# Designing a minibinder against glucose 1-dehydrogenase

The target is glucose 1-dehydrogenase: MRLKDKVAIITGGGTGIGAATARLFAAEGARICVFGRRPEPLQTVVASIRADGGEALAVTGNVSDTADGQRLVDETLQAYDRVDILVSSAGTATLMKAVDTTDELWNSIIDTNLTGTFRIIRAVLPVMSAQQSGCVINVSSVLGQSGMKHTAAYSASKAGIDQLTRVLALEYASVGIRVNAVAPGWVDTPMTESVQAHDRMYAMLKDRHPLGRFGTPEEVAHAILYLSSAEAAWVTGTILSVDGGWTAQ

The starting binder has 69 residues in three helices: SMTYAELQAEVDKLDEEVYSKIYAKIDALEDEDKDAEILDLVLFAILAADDTDDPLTLLRDAHDLAMDV

Backbone model:
């Protein structure tokens, strides 16, 4: 058990990479708090962890609300008495031409992805500093390092997460806190089932990857697990690409 | 509000319309760079499906942008 007796907060923990990370961490001995806006996906993850004999709880809230971030930390401390690991996986996305991206749309994406990530980290830092230990993993994207048309707000928010990761790694190293990110490529979602029914499209999408396939949320979760483990004790300030080679080409 | 079965039926119907038109667009183009742009839009829609309140709108937006290529 690589995370025995560790307490982990996972934002965006009800779906995708966040949910896979919550389940993997619990299987590795961590006690889990999953956080997100919608209670039903969180409760499904908590139930699956508990069914396997793990410990988990759910807190509903919005990463872009400062009071919700503080409440998340308070409830985690009430239940588990510490915070060892934060995984920031909450986010949102849209496709829009730059000239059509309104201030409202831009601000909404930045507020959730970048500002929300910062707000939650800011809420946990006092606890981790008092402990003289902690580990933060931000879920960025290949789009933080590589461009794609029509993703201006999303890609800007992910590039911002990458640089925020580096700054906080430097600022908090002296108190025993490591801060890293993963930059996932194209991983399976419920939508990949629909494209699998379209053999030609699916083959074309897979062939874009040097490893010849999509990743899985679990494959990204294993990278997050490594960065969260004692085996990564000398790893801080890195943005780890988990993308089947996509950004190397 | 839609039931789960009603939502799934709308997703299945939209998937057929979207992918058929994208195939026709790719077949009409003789430009590897433009094909890659279209495929990037589909990849983004797949990537963000869990992180949006409205994945059908994201897929429709990807389709509309692909048709402008």
């Amino acid at each position: 058990m690589r995370l025995k007796d560790k307490v982990a907060i996972i934002t965006g923990g009800g779906t995708g990479i966040g949910a896979a990370t919550a389940r993997l961490f619990a299987a590795e001995g961590a006690r889990i708090c999953v956080f997100g806006r919608r209670p039903e996906p969180l409760q499904t993850v908590v139930a699956s962890i508990r069914a396997d004999g793990g410990e988990a709880l759910a807190v509903t809230g919005n990463v872009s609300d400062t009071a919700d971030g503080q409440r998340l930390v308070d409830e985690t401390l009430q239940a588990y008495d510490r915070v060892d690991i934060l995984v920031s996986s909450a986010g949102t996305a849209t496709l829009m031409k730059a000239v059509d991206t309104t201030d409202e749309l831009w601000n909404s994406i930045i507020d959730t992805n970048l500002t929300g990530t910062f707000r939650i980290i800011r809420a946990v830092l006092p606890v981790m500093s008092a402990q003289q230990s902690g580990c933060v993993i931000n879920v960025s994207s290949v789009l933080g390092q590589s461009g794609m048309k029509h993703t201006a707000a999303y890609s800007a928010s992910k590039a911002g997460i990458d640089q925020l990761t580096r700054v906080l790694a430097l600022e908090y190293a002296s108190v025993g806190i490591r801060v890293n990110a993963v930059a996932p490529g194209w991983v399976d979602t419920p939508m990949t089932e629909s494209v699998q029914a379209h053999d030609r499209m699916y083959a074309m999408l897979k062939d874009r990857h040097p490893l010849g396939r999509f990743g899985t949320p679990e494959e990204v979760a294993h990278a997050i697990l490594y960065l969260s483990s004692a085996e990564a004790a000398w790893v801080t300030g890195t943005i780890l690409s988990v993308d089947g080679g996509w950004t190397a080409q | 509000s839609m039931t789960y079965a009603e939502l799934q039926a709308e997703v299945d119907k939209l998937d057929e319309e979207v992918y058929s038109k994208i195939y026709a667009k790719i077949d009409a183009l003789e430009d590897e760079d433009k094909d890659a742009e279209i495929l990037d839009l589909v990849l983004f829609a797949i990537l963000a499906a869990d992180d949006t309140d409205d994945p059908l709108t994201l897929l429709r937006d990807a389709h509309d942008l692909a048709m402008d290529v």

The site is built from target loops and helices. It offers nonpolar side chains, including Leu95, Trp186, Met191, Leu205 and Phe214, alongside positively charged ones such as Arg37, Lys97, Lys149 and Arg208. The binder's second helix makes most of the contact, with the first and third helices also reaching the target. All structures and outcomes here are computed, and none comes from an experiment.

## Tyr19Phe/Leu43Lys

Binder Tyr19 rests on target Val195, His198 and Met201, while binder Leu43 meets target Trp186, Leu205 and Phe214. What happens when the first loses its hydroxyl and the second becomes lysine?

Result: Computed binding goes down, and the starting design stays. The variant has no reliably modelled pose. A charge among nonpolar side chains is the likelier cause, though the substitutions are not tested separately.

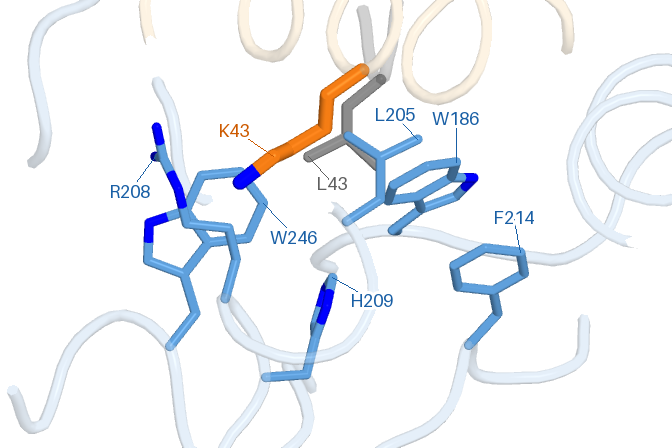
Leu43Lys, with the old side chain gray, the new one orange, and target residues including Trp186, Leu205 and Phe214 blue. Each close-up shows one of several predicted models, with close polar atoms joined by dashes; the text follows the consensus of the predictions, so the two can differ.

## Leu58Val

Leu58, in the binder's third helix, lies against target Thr94 and Leu95. Can the shorter valine do the same job?

Result: The substitution is predicted to be damaging and is dropped. No dependable placement emerges for the binder. Valine may fall short of the target loop, and it also favors helices less than leucine does.

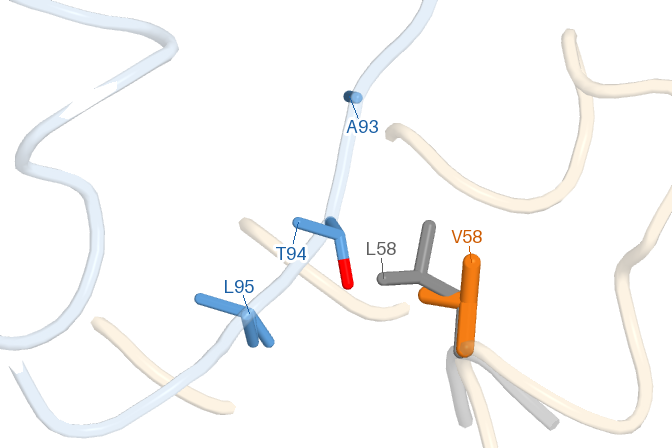
Leu58Val, overlaid on the earlier design's pose, beside target Ala93, Thr94 and Leu95.

## Leu41Asp/Asp50Leu

In the second helix, binder Leu41 touches target Leu95 and binder Asp50 touches target Thr189. How does the design fare when the two trade side chains?

Result: It is inferior by the score and is set aside, with its pose uncertain. Aspartate is plausibly a poor neighbor for target Leu95, but either substitution could be responsible.

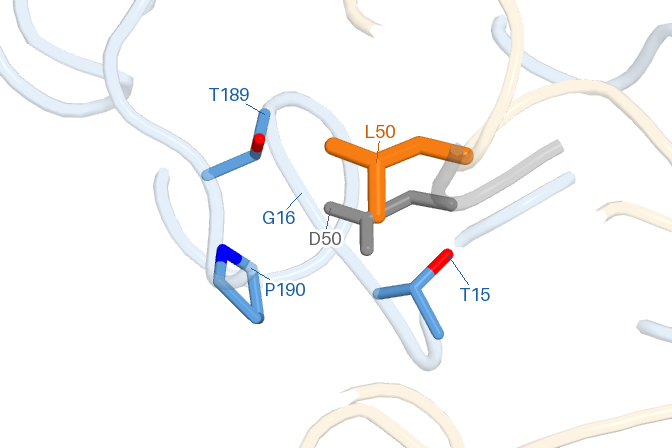
Asp50Leu near target Thr15, Gly16, Thr189 and Pro190.

## Leu39Ile/Asp50His

Binder Leu39 sits against target Met204, Leu205 and Arg208. What follows if it becomes isoleucine while histidine replaces binder Asp50, next to target Thr189?

Result: The pair is predicted to be tolerated, with no clear gain, so the starting design remains. Binder Ile39 keeps target Met204 and Leu205 but loses Arg208. Binder His50 only grazes target Thr15, Gly16, Ile17 and Thr189, suggesting that aspartate is not essential there.

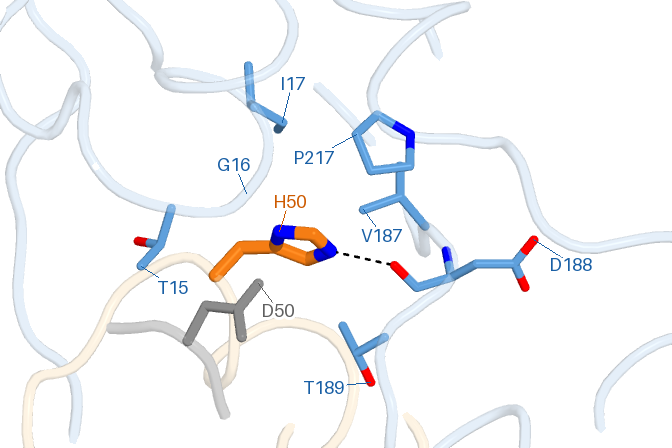
Asp50His among target Thr15, Gly16, Ile17 and Thr189.

## Tyr23Arg/Leu39Met

Binder Tyr23 leans on target Arg200 and Met201 and hydrogen-bonds to the latter's backbone. Binder Leu39 contacts target Met204, Leu205 and Arg208. Do arginine and methionine suit these places?

Result: The variant is predicted to bind worse and is not kept. Its placement is unreliable. Losing the aromatic ring and bringing a positive charge near target Arg200 could explain this, although the methionine may contribute.

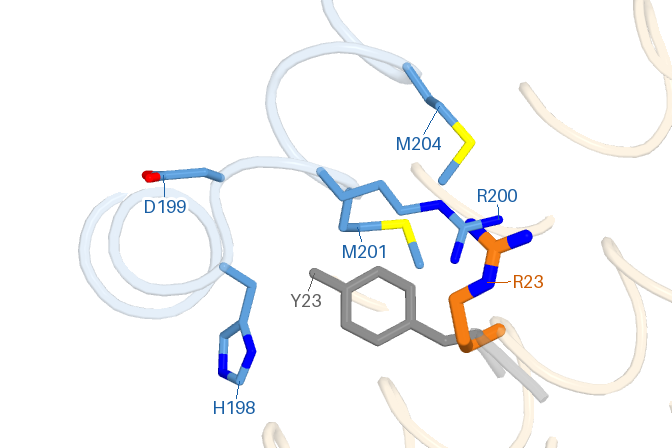
Tyr23Arg, superimposed on the earlier design's pose, with target His198, Arg200, Met201 and Met204.

## Asp51Glu/Asp61Gln

Binder Asp51 touches target Gly91, and its backbone hydrogen-bonds to target Thr92. Binder Asp61 hardly reaches target Thr94 and Leu95. What comes of lengthening both side chains and neutralizing the second?

Result: Computed binding goes up, making this the best design so far. Binder Glu51 forms a salt bridge with target Lys158, a hydrogen bond to Tyr154 and a backbone hydrogen bond with Ala93. Binder Gln61 remains in marginal contact. Glutamate's extra reach is a plausible explanation, but the gain belongs to the pair.

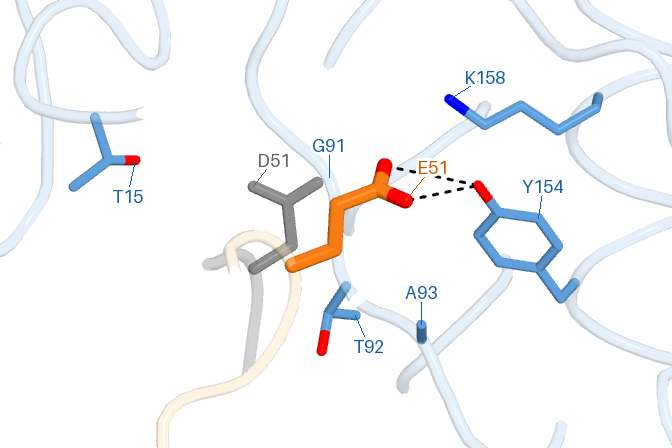
Asp51Glu with target Gly91, Thr92, Ala93, Tyr154 and Lys158.

## Leu65Ala

Leu65, in the binder's third helix, nestles against target Leu95, Lys97 and His150. What does trimming it to a methyl group do?

Result: The substitution is expected to reduce affinity, so leucine stays. Alanine just brushes target His150, and the lost nonpolar packing probably accounts for the decline.

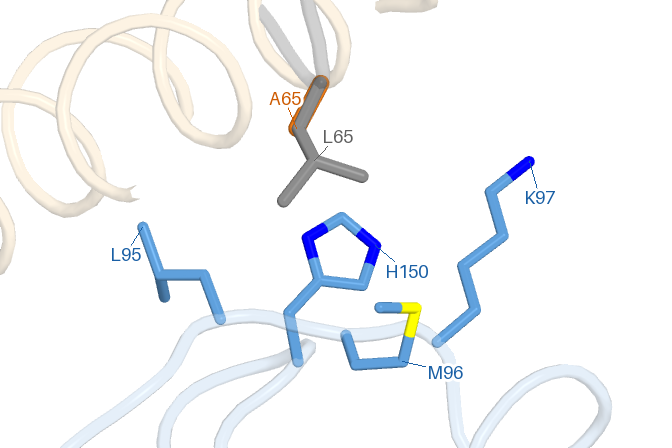
Leu65Ala facing target Leu95, Lys97 and His150.

## Leu47Pro

Binder Leu47, in the second helix, contacts target Trp186 and Phe214. How does proline fare here?

Result: This variant is inferior by the score and is discarded. Proline touches target Thr192 and Phe214 but loses Trp186. Lacking a backbone amide hydrogen, it may also disturb the binder's main contact helix.

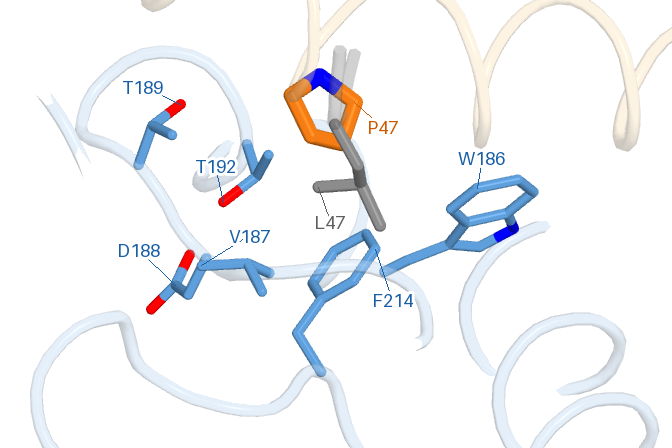
Leu47Pro beside target Trp186, Thr192 and Phe214.

## Glu51Gln/Ala62Phe

Binder Glu51 bonds with target Tyr154 and Lys158, while binder Ala62 scarcely meets target Leu95. What if the first loses its charge and the second gains a ring?

Result: Computed binding is about the same, and neither substitution is adopted. Binder Gln51 hydrogen-bonds to target Tyr154 and Lys158, and binder Phe62 rests on target Leu95. Either hydrogen bonds suffice at position 51, or the new packing offsets the lost salt bridge.

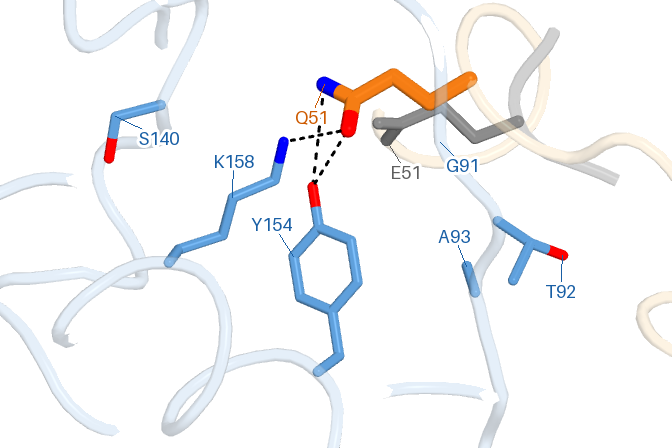
Glu51Gln near target Thr92, Tyr154 and Lys158.

## Asp12Lys/Asp35Val

Neither Asp12, in the binder's first helix, nor Asp35, in its second, has a consistent contact with the target. Does replacing them with lysine and valine matter?

Result: The pair is predicted to be advantageous and is carried forward. Binder Lys12 still has no stable partner, and binder Val35 only skims target Met204, so the contacts do not explain the gain. A change in overall charge or helix stability might be involved.

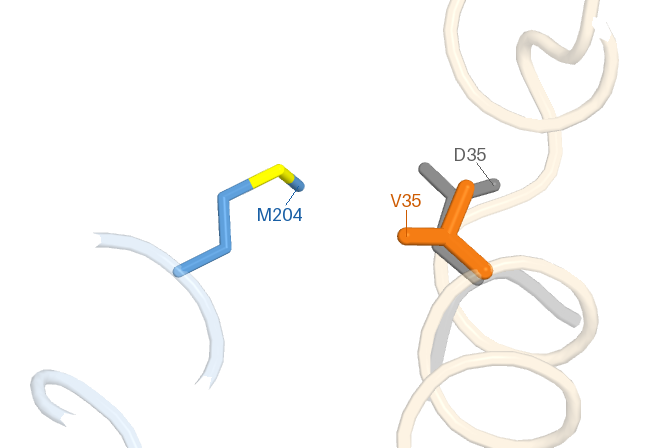
Asp35Val next to target Met204.

## Leu47Ser

Binder Leu47 lies against the rings of target Trp186 and Phe214. What happens with a small, polar serine in its place?

Result: The variant is predicted to bind better and becomes the best design so far. Serine keeps contact with target Trp186 and adds a hydrogen bond to the backbone of target Val187. Elsewhere, binder Asp40, Leu41 and Leu43 gain contacts with target Trp246, Met148 and Arg208, respectively. Despite its aromatic neighbors, this spot seems to suit a small side chain that can pair with the loop backbone.

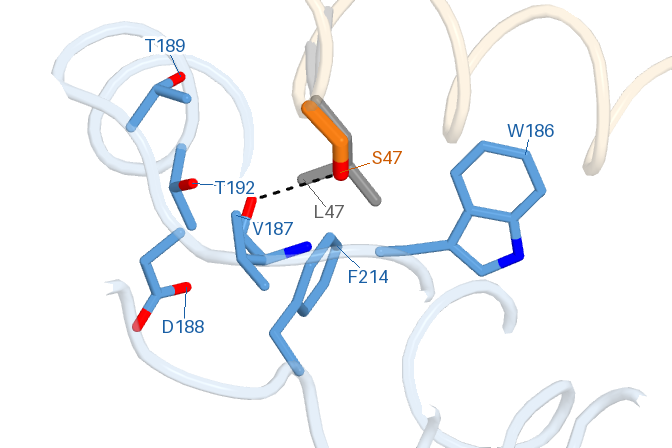
Leu47Ser with target Trp186, Val187 and Phe214.

## Gln61Ile

Binder Gln61 makes only glancing contact with target Thr94, Leu95 and Met96. Does a nonpolar isoleucine change anything?

Result: Predicted affinity is essentially unchanged, so glutamine stays. Isoleucine settles against target Leu95, while binder Tyr23 loses its packing with target Met201. Extra nonpolar contact at position 61 appears to bring little net benefit.

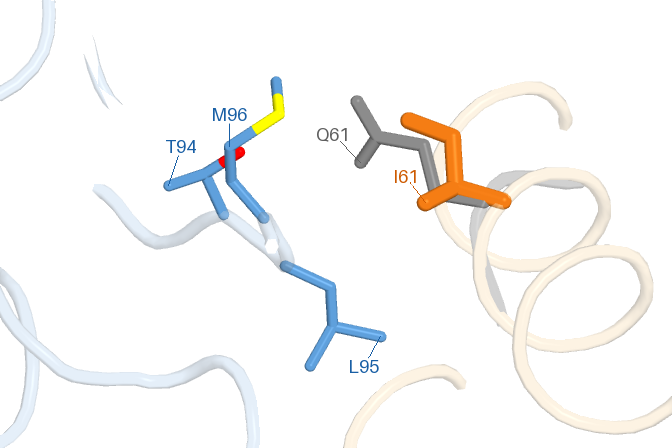
Gln61Ile alongside target Thr94, Leu95 and Met96.

## Ile46Phe/Ala49Gln

Binder Ile46 fits against target Met191, Thr192 and Val195, and its backbone hydrogen-bonds to target Thr189. Binder Ala49 touches target Thr189 and Met191. What is the effect of enlarging both?

Result: Computed binding goes down, and the pair is rejected. Binder Gln49 hydrogen-bonds to target Thr189, but binder Phe46 lacks the contact with target Val195. The binder also shifts, and its Tyr19 leaves target Ser194 and Val195. Added bulk at either position may be pushing it out of place.

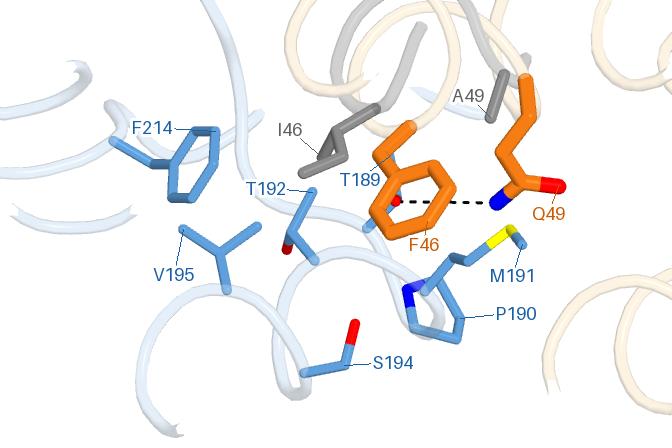
Ile46Phe/Ala49Gln against target Thr189, Met191, Thr192 and Val195.

## Ser47Ile

Binder Ser47 touches target Trp186 and hydrogen-bonds to the backbone of target Val187. How does isoleucine compare?

Result: It is far inferior by the score, and serine is retained. Isoleucine contacts both target residues, but its side chain cannot form the hydrogen bond. Leucine and proline share that limitation, which supports a role for the hydroxyl. Branching close to the backbone may also crowd the loop.

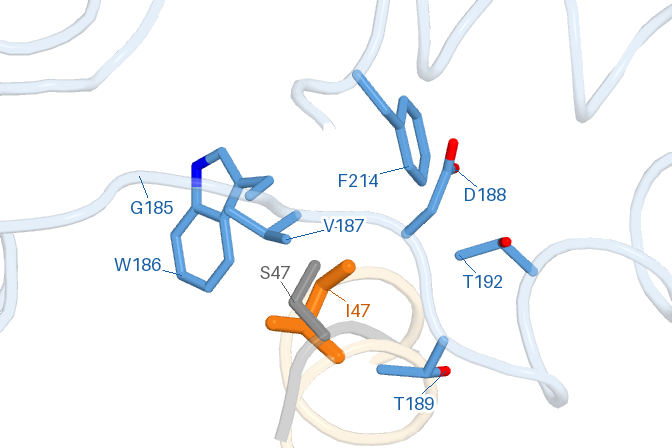
Ser47Ile near target Trp186, Val187 and Thr189.

## Ala45Thr

Binder Ala45 sits in the second helix without a lasting target contact. What does the somewhat larger threonine do?

Result: The substitution is expected to enhance affinity and joins the best design so far. Threonine only lightly touches target Leu95 and Met191, too little to explain the gain. A subtle repositioning may be responsible, since binder Tyr4 now meets target Arg38, Glu40 and Pro41 while some other first-helix contacts are lost.

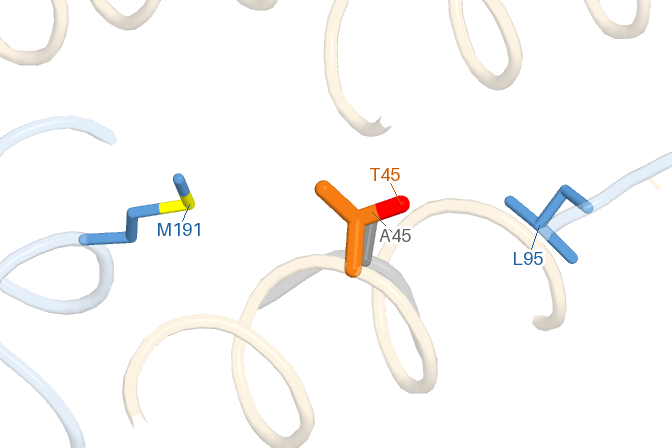
Ala45Thr with target Leu95 and Met191.

## Leu58Trp

Binder Leu58 rests on target Thr94 and Leu95. How does tryptophan's broad ring suit this position?

Result: The variant is predicted to bind far worse, so leucine stays. Tryptophan adds contact with target Ala93, but binder Glu37 and Asp50 lose hydrogen bonds to target His150 and Thr15, respectively. Since the smaller valine is also unfavorable, leucine's size and shape seem to matter.

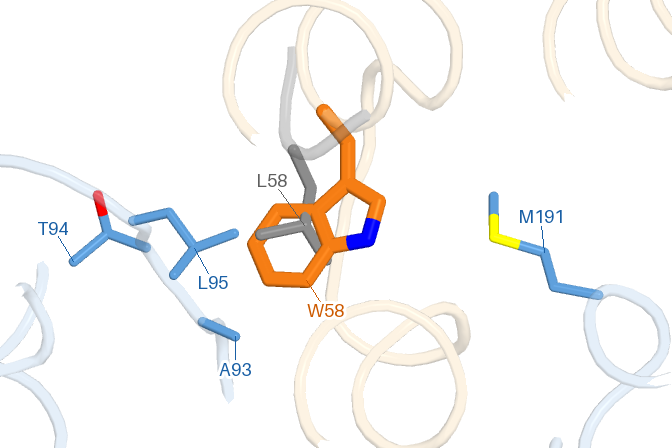
Leu58Trp beside target Ala93, Thr94, Leu95 and Met191.

## The final design and what the target favors

The best design overall carries Asp12Lys/Asp35Val/Ala45Thr/Leu47Ser/Asp51Glu/Asp61Gln. It is predicted to bind far better than the start, and its interface is modelled with confidence.

Its sequence is: SMTYAELQAEVKKLDEEVYSKIYAKIDALEDEDKVAEILDLVLFTISAADETDDPLTLLRQAHDLAMDV

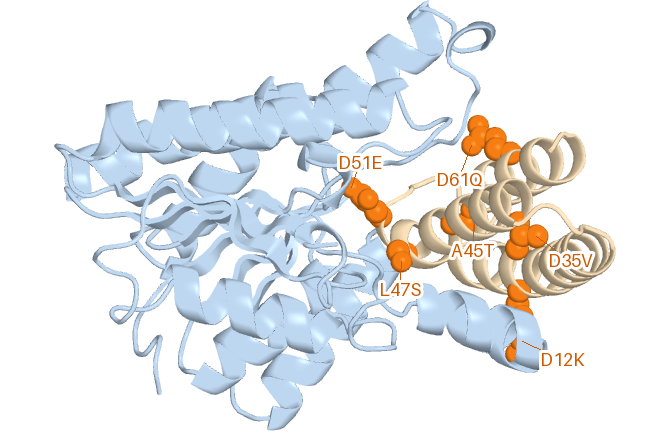
The final complex, with the target pale blue, the binder pale orange, and side chains that differ from the start as orange spheres.

The predictions favor a largely nonpolar face on the binder's second helix. Binder Leu43 meets target Trp186, Leu205 and Phe214; binder Phe44 meets target Leu95, Met148 and Tyr154; and binder Ile46 meets target Met191 and Val195. On the third helix, leucines at 58 and 65 cover the target loop around Leu95. On the first, Tyr19 and Tyr23 lie along the target stretch from Ser194 to Met201.

Polar side chains are favored where they reach a partner: a small hydrogen-bonding serine at binder position 47 for the target Val187 backbone, and apparently a long polar residue at 51 for target Tyr154 and Lys158. Binder Glu37, Asp40, Asp53 and Asp68 form modelled salt bridges with target Lys149, Arg208, Arg37 and Lys97, respectively, though no variant tests them. Binder Thr45 and the Lys12/Val35 pair are favored despite little direct contact.

The predictions argue against proline or bulky nonpolar residues at binder position 47, resizing Leu58 and shortening Leu65. Less certainly, because the evidence comes from paired substitutions, they also discourage charges at 23, 41 and 43 and extra bulk at 46 and 49.